# Fitting a helical minibinder to the strands and loop of DinB

The site on damage-inducible protein DinB, from Bacillales, poses a problem of mixed chemistry. Strands carrying leucine, isoleucine and tyrosine lie beside a loop that bears both positive and negative charges. A binder has to cover the greasy side chains while accommodating the polar groups around them. All structures here are models, so read every effect on binding as a prediction rather than a measurement.

Target sequence: MEIFFRYNWMVREQWYAWCEEVSYDELIRQRTGGVGNILQTLFHIADVEWSWIRLLQGKEDFQEDFEEYKTLEKVRGLDSQFRTEVQKFVESWDDSMENRPLYDLQSDGTLAIDTWGEVMRHIIAHQIHHMGQLSVWSREIGKKPVSANVIGKGLMKPDLP

Starting minibinder, 73 residues: MRTLFRELRELARREFRRTGSPDFTEALRAAFVAALEAFEEFFKNLGIKPTPEDRAEFRRLIQEMGEELAKEF

The binder's helix 2 rests on target Tyr103, Leu105, Gly109, Leu111 and Ile113. Helix 3 reaches from the target loop around Gly58 and Glu60 to target Arg100, Leu102 and Tyr103. Every mutation is in the binder, and each candidate is built from and compared with the current lead, initially the starting design.

## The strand face and its margins

The first candidate changes arginine 29 to aspartate and glutamate 67 to glutamine. Arg29 hydrogen-bonds to the backbone of target Gly109 and lies against target Leu111, while Glu67 forms a salt bridge with target Arg100. The result is a large predicted loss. Asp29 still meets target Leu111, but both polar links disappear. Aspartate probably lacks the reach and hydrogen-bond donors of arginine, though either mutation could contribute.

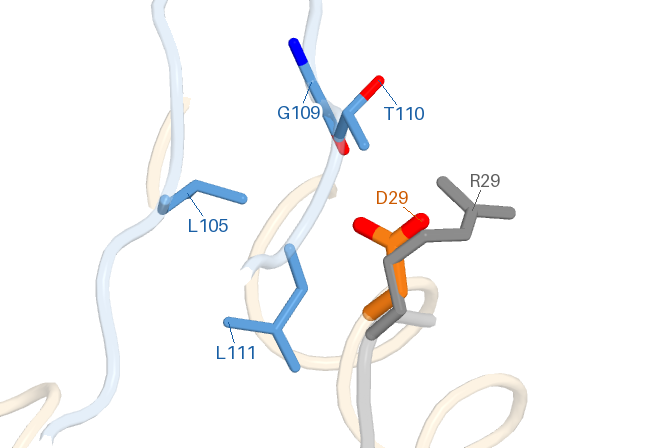
Arginine 29 to aspartate near target Gly109 and Leu111, with the old side chain gray, the new one orange and target residues blue. These views use one predicted model apiece and draw its polar contacts as dashes; the text follows the consensus of the predictions, so the two can differ.

Next come glutamate 53 to glutamine, alanine 56 to tyrosine and glutamine 63 to isoleucine. Glu53 sits near the like charge of target Glu60, and Ala56 grazes the loop. Binder Gln63 contacts target Leu102 and Tyr103, hydrogen-bonding to the latter's backbone. Predicted binding is unchanged, so the lead stays. Gln53 and Tyr56 make new hydrogen bonds to the target backbone, while Ile63 trades its bond for packing against target Leu55 and Leu102. These effects may cancel.

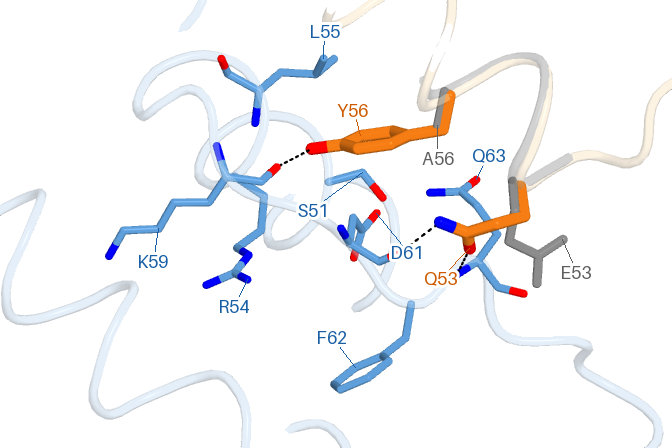
Alanine 56 to tyrosine and glutamate 53 to glutamine near target Leu55, Lys59, Asp61 and Gln63, with the old binder laid onto the new pose.

Another candidate combines threonine 25 to phenylalanine, phenylalanine 32 to methionine and arginine 59 to lysine. Thr25 touches target Ile113, Phe32 spans target Tyr103, Leu105 and Leu111, and Arg59 only brushes the loop. Predicted affinity holds level, and nothing is adopted. Phe25 extends to target Leu111, and Met32 keeps the same partners, suggesting that position 32 need not be aromatic.

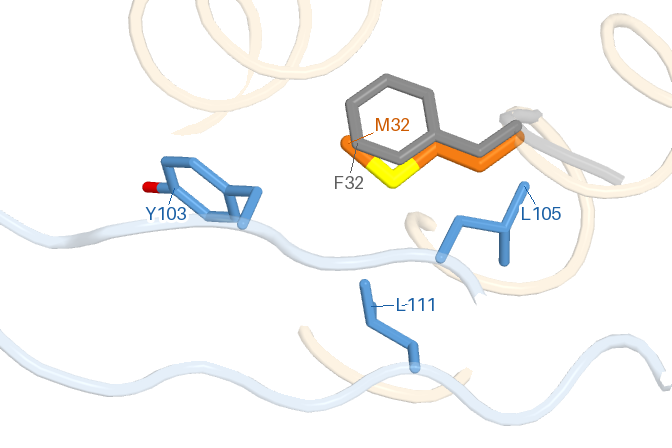
Phenylalanine 32 to methionine among target Tyr103, Leu105 and Leu111.

Arginine 29 to asparagine is paired with glycine 66 to alanine. Arg29 holds the backbone of target Gly109, and Gly66 skims target Tyr103. This candidate is predicted to bind more weakly. Asn29 bonds to the backbone of target Gly109 and Leu111, and Ala66 meets the tyrosine, yet binder Phe32 loses target Tyr103 and Leu105. The shorter side chain or the added methyl may disturb how the helices sit.

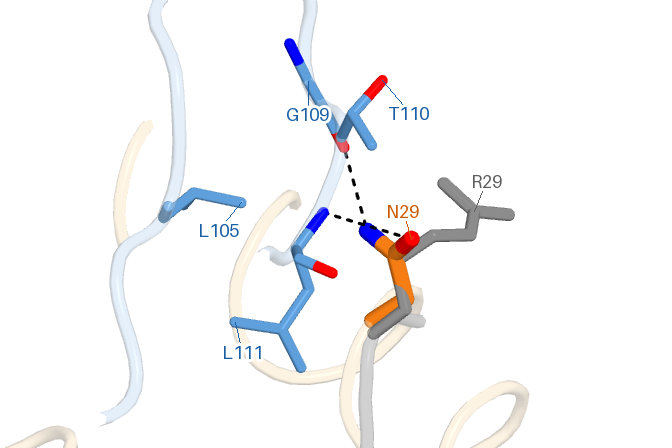
Arginine 29 to asparagine beside target Gly109, Thr110 and Leu111.

## Helix 3 and the charged loop

Valine 33 to isoleucine and alanine 56 to glutamine alter a contact with target Gly109 and a faint one with target Lys59 and Glu60, respectively. Predicted affinity falls. Gln56 reaches target Asp61, but Ile33 makes only glancing contact, and binder Gln63 loses target Leu102. The larger side chain may fit poorly at 33, although it is not tested alone.

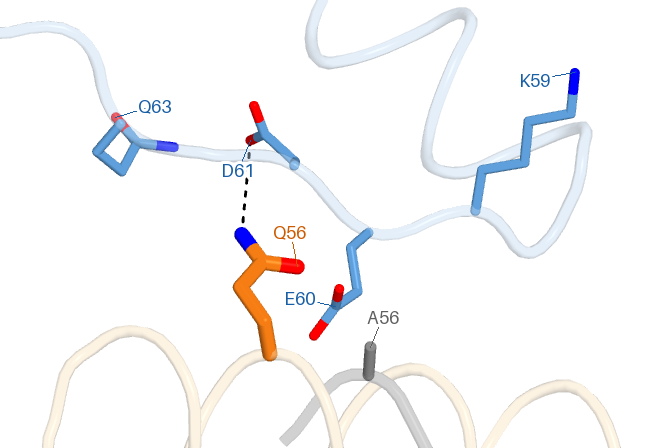
Alanine 56 to glutamine near target Lys59, Glu60 and Asp61.

The following candidate carries arginine 55 to valine, arginine 60 to aspartate and glutamine 63 to isoleucine. Arg55 has no lasting contact, whereas Arg60 and Gln63 bond to the backbone of target Gly58 and Tyr103, respectively. It is expected to be a far weaker binder. The model finds no reliable placement, so new contacts cannot be read. Since Ile63 was tolerated in other company, one suspect is the acid at 60, close to an already acidic loop.

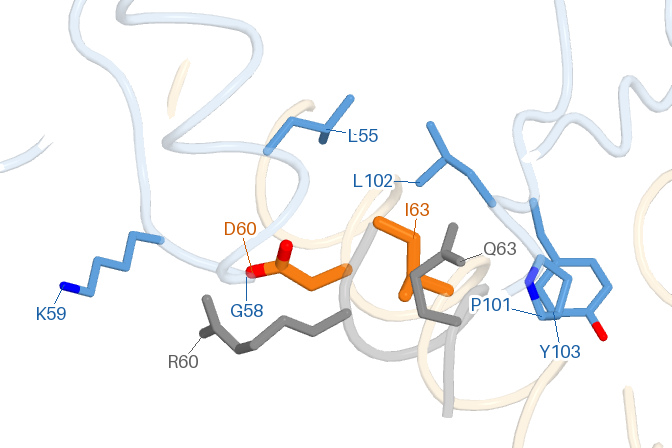
Glutamine 63 to isoleucine and arginine 60 to aspartate, with target Gly58, Leu102 and Tyr103.

Leucine 36 to lysine and alanine 56 to aspartate replace a residue resting on target Leu105 and one at the loop's edge. Predicted binding stays about the same, as does the lead. Lys36 keeps the leucine contact. Asp56 bonds to the backbone of target Asp61 but approaches its negative charge, perhaps offsetting the benefit. The links from binder Arg60 to target Gly58 and binder Glu67 to target Arg100 lapse without evident net cost.

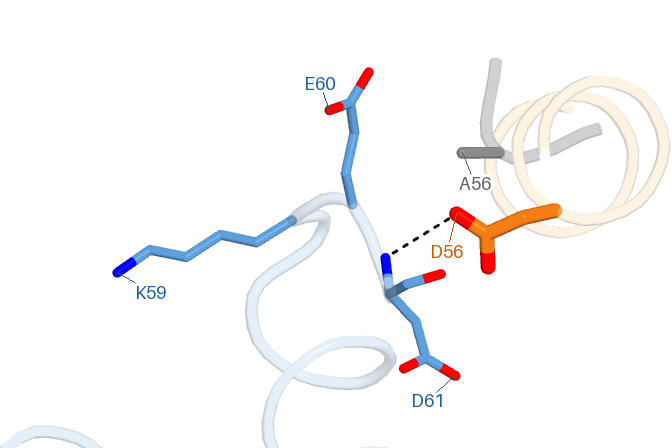
Alanine 56 to aspartate beside target Lys59, Glu60 and Asp61.

Alanine 56 to phenylalanine and arginine 59 to serine both affect residues that hardly reach the loop. There is no clear predicted gain or loss, and neither is kept. Phe56 lies against target Lys59 and Glu60, Ser59 has no steady partner, and binder Arg60 leaves target Gly58. The ring may simply exchange one loop contact for another.

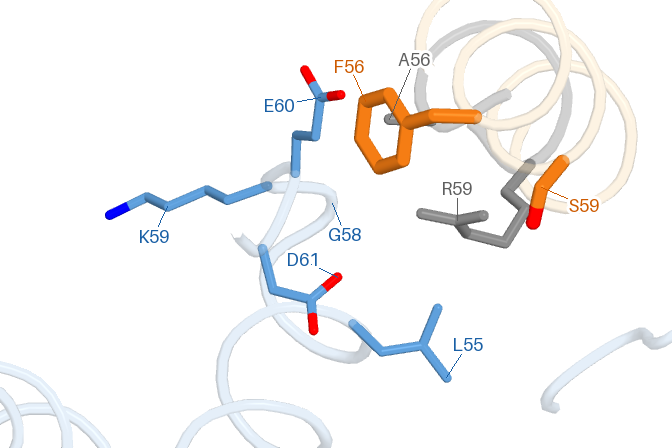
Alanine 56 to phenylalanine and arginine 59 to serine along the target loop from Gly58 to Asp61.

## Helix 2 across the strands

Now leucine 28 to methionine accompanies glutamate 53 to methionine. Leu28 nestles against target Tyr103 and Leu111, and Glu53 against target Glu60. Predicted binding is reduced. Met53 removes the like-charge pairing, but Met28 loses the tyrosine and only grazes target Leu111. Leucine's branched shape probably fills this spot better.

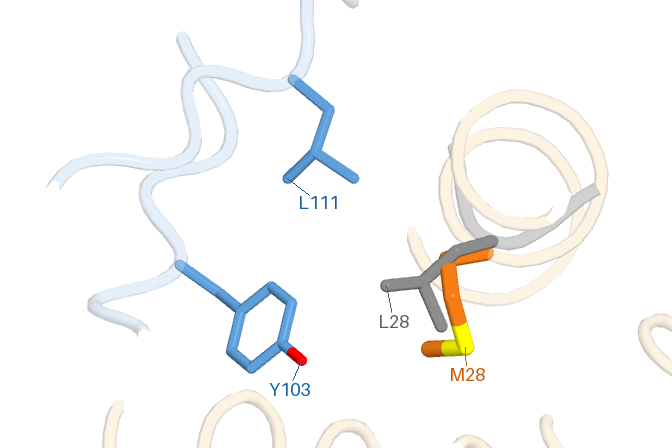
Leucine 28 to methionine near target Tyr103 and Leu111.

Arginine 29 to alanine, phenylalanine 32 to isoleucine and glutamate 67 to glutamine together alter the bond to target Gly109, the cover over the hydrophobic strand residues and the bridge to target Arg100. Predicted affinity falls sharply. Ala29 scarcely reaches target Leu111, Ile32 retains only target Leu105, and the bridge is gone. Every shorter residue tried at 29 accompanies a predicted loss, hinting that arginine's length matters.

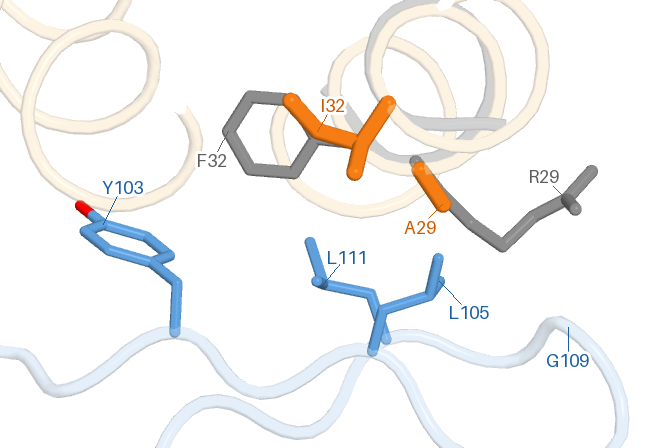
Phenylalanine 32 to isoleucine and arginine 29 to alanine over target Tyr103, Leu105, Gly109 and Leu111.

Threonine 25 to valine, at the contact with target Ile113, comes with alanine 30 to glutamate, at a position with no steady partner. The candidate is predicted to bind about as well as the current lead, which remains. Val25, similar in shape to threonine, keeps that contact, and Glu30 finds none. Binder Glu67 again loses its salt bridge, suggesting the bridge is dispensable.

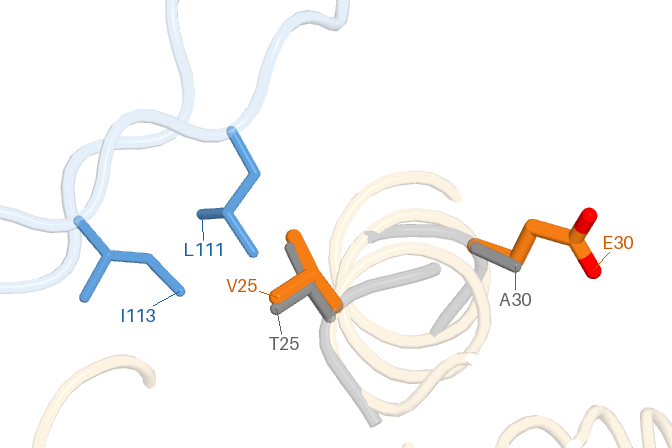
Threonine 25 to valine and alanine 30 to glutamate, with target Leu111 and Ile113.

The next pair is threonine 3 to glutamate, away from the interface, and leucine 36 to arginine, where the leucine touches target Leu105. This brings a predicted gain and becomes the current lead. Arg36 preserves the packing and adds hydrogen bonds to the backbone of target Leu105 and Gln106, which Lys36 did not make. Its guanidinium group is the likely reason, though an indirect effect of Glu3 remains possible.

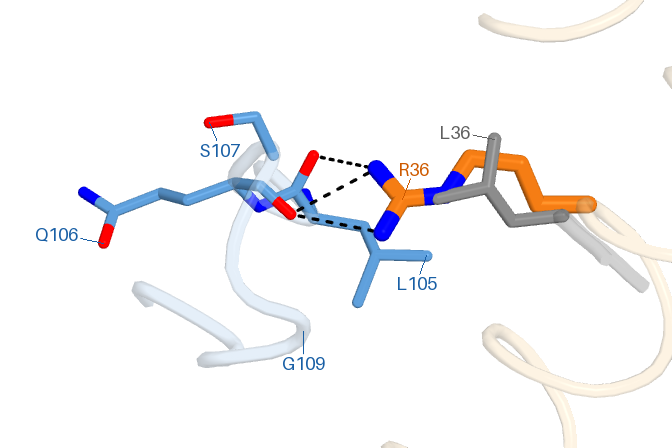
Leucine 36 to arginine beside target Leu105, Gln106 and Ser107.

Threonine 25 to valine returns, now with isoleucine 62 to valine. The old residues touch target Ile113 and Tyr103, respectively. The candidate is predicted to bind more tightly, and both mutations join the lead. Each valine keeps its partner, and binder Gln63 gains a bond to the backbone of target Pro101, while some packing elsewhere is lost. Val25 appeared in a neutral candidate earlier, so Val62 or the new background may matter; the contacts do not settle it.

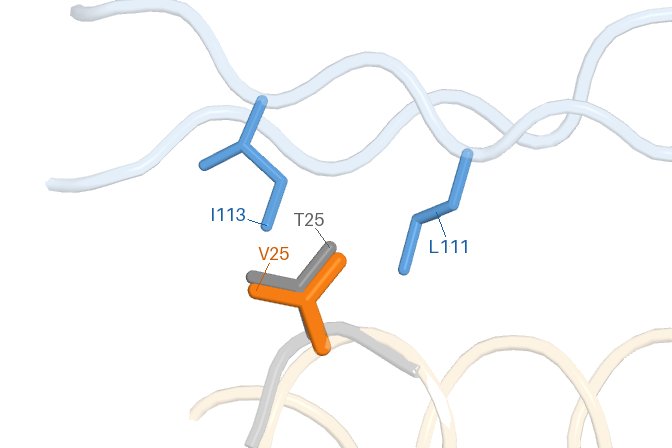
Threonine 25 to valine near target Leu111 and Ile113.

## Around target Tyr103 and the neighboring loop

Alanine 56 to aspartate, glutamine 63 to histidine and glycine 66 to alanine arrive together. In the current lead, Ala56 rests on target Glu60, Gln63 bonds to the backbone of target Pro101 and Tyr103, and Gly66 skims that tyrosine. Predicted binding is greatly reduced. The binder shifts, His63 lies against target Leu102 and Trp116 without those bonds, and Asp56 nears the charge of target Asp61. Lost anchoring, repulsion and Ala66 pressing on the tyrosine could all contribute.

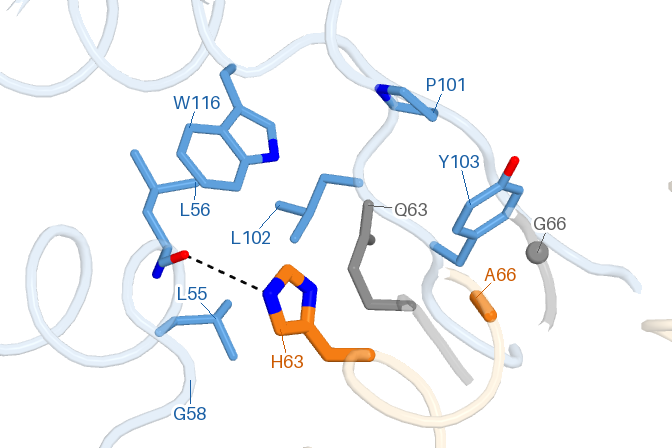
Glutamine 63 to histidine and glycine 66 to alanine near target Pro101, Leu102, Tyr103 and Trp116.

Valine 25 to isoleucine and alanine 56 to serine slightly enlarge the residues touching target Ile113 and Glu60. The result is expected to be a weaker binder. Ile25 keeps its contact and Ser56 bonds to the backbone of target Asp61. The contacts offer no clear explanation, especially as larger residues were tolerated at both positions.

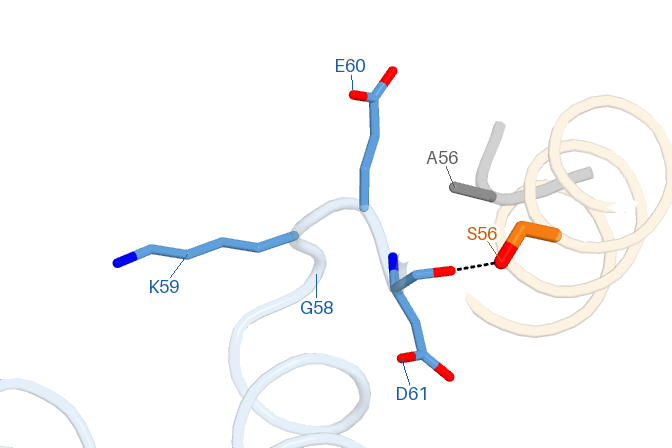
Alanine 56 to serine beside target Lys59, Glu60 and Asp61.

Another set comprises alanine 12 to valine, phenylalanine 32 to leucine and arginine 59 to asparagine. Ala12 is off the interface, Phe32 now contacts target Leu105 and Leu111, and Arg59 brushes the loop. Predicted affinity rises, and this becomes the current lead. Leu32 keeps target Leu111, binder Val33 takes up target Leu105, and Asn59 makes only faint contacts. Helix 2 may sit more comfortably, but no single mutation can be credited.

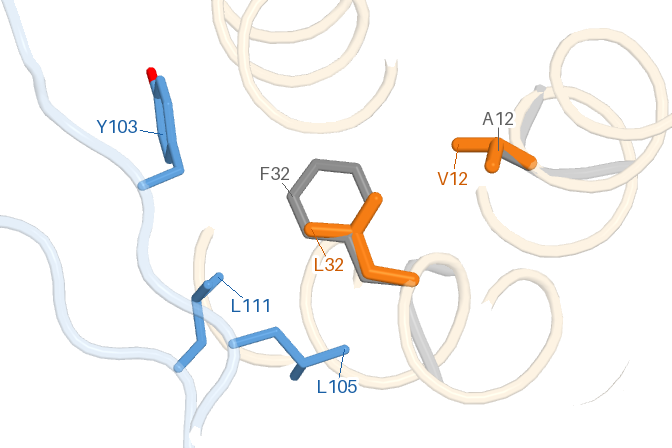
Phenylalanine 32 to leucine and alanine 12 to valine, with target Tyr103, Leu105 and Leu111.

Valine 33 to isoleucine is then combined with glutamine 63 to threonine and alanine 70 to glutamate. Val33 touches target Leu105, Gln63 bonds to the backbone of target Tyr103, and Ala70 grazes that residue. A large predicted loss follows. Glu70 hydrogen-bonds to the tyrosine, but Thr63 loses the backbone bond, the binder shifts, and its Leu32 leaves target Leu111. Threonine is probably too short to replace glutamine's anchor.

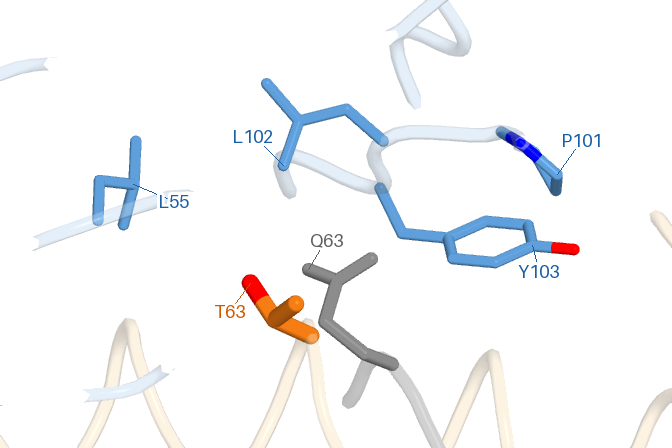
Glutamine 63 to threonine near target Pro101, Leu102 and Tyr103.

Arginine 36 to histidine is tested with proline 52 to leucine. Arg36 grips the backbone of target Leu105 and Gln106, while Pro52 lies against target Glu60 and Phe62. This candidate is predicted to bind much more weakly. His36 loses the hydrogen bonds and most of the packing, and Leu52 only brushes the loop. Histidine may lack the reach, and removing the rigid proline may also unsettle helix 3.

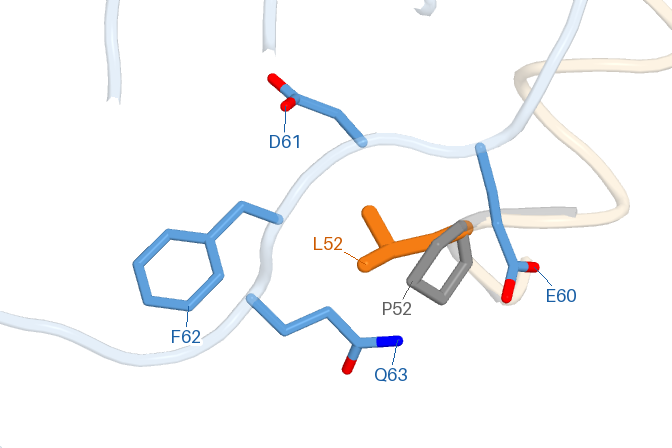
Proline 52 to leucine beside target Glu60, Asp61 and Phe62.

## The whole interface

The best design is the lead carrying Glu3, Val12, Val25, Leu32, Arg36, Asn59 and Val62. Its interface is modeled with confidence, and it is predicted to bind far more tightly than the starting design.

Final sequence: MRELFRELRELVRREFRRTGSPDFVEALRAALVAAREAFEEFFKNLGIKPTPEDRAEFNRLVQEMGEELAKEF

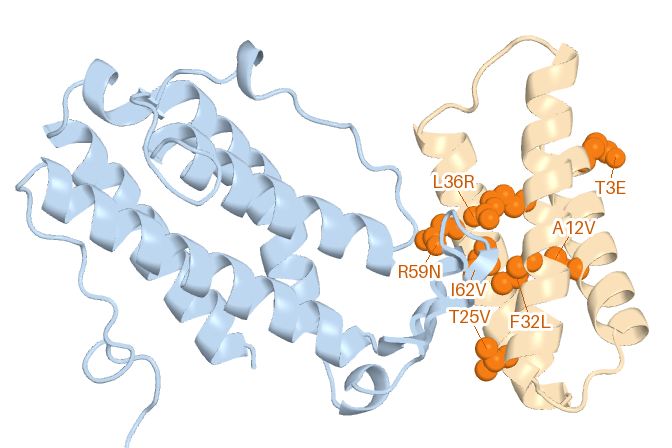
The final complex, with the target pale blue, the binder pale orange and side chains that differ from the start as orange spheres.

## What this target wants

The predictions favor hydrophobic cover for the strands, bordered by long side chains that hydrogen-bond to target backbone. On binder helix 2, that means Val25 on target Ile113, Leu28 on target Tyr103 and Leu111, Leu32 on target Leu111, and Val33 on target Leu105. Arginines at binder positions 29 and 36 combine packing with bonds to target Gly109 and to target Leu105 and Gln106, respectively.

On helix 3, the favored arrangement surrounds target Tyr103 with binder Val62, Gln63 and Gly66, the last two hydrogen-bonding to it. Binder Pro52, Ala56 and Arg60 meet the loop. Binder Glu67 pairs with target Arg100, although that bridge and the Arg60 bond can lapse without a predicted penalty. Extra loop contacts from position 56 bring no predicted gain.

The predictions argue against shortening binder Arg29, enlarging Val33 or Gly66, and placing methionine at 28, histidine at 36, leucine at 52, aspartate at 60, or histidine or threonine at 63. Because the mutations come in groups, each of these warnings remains an inference.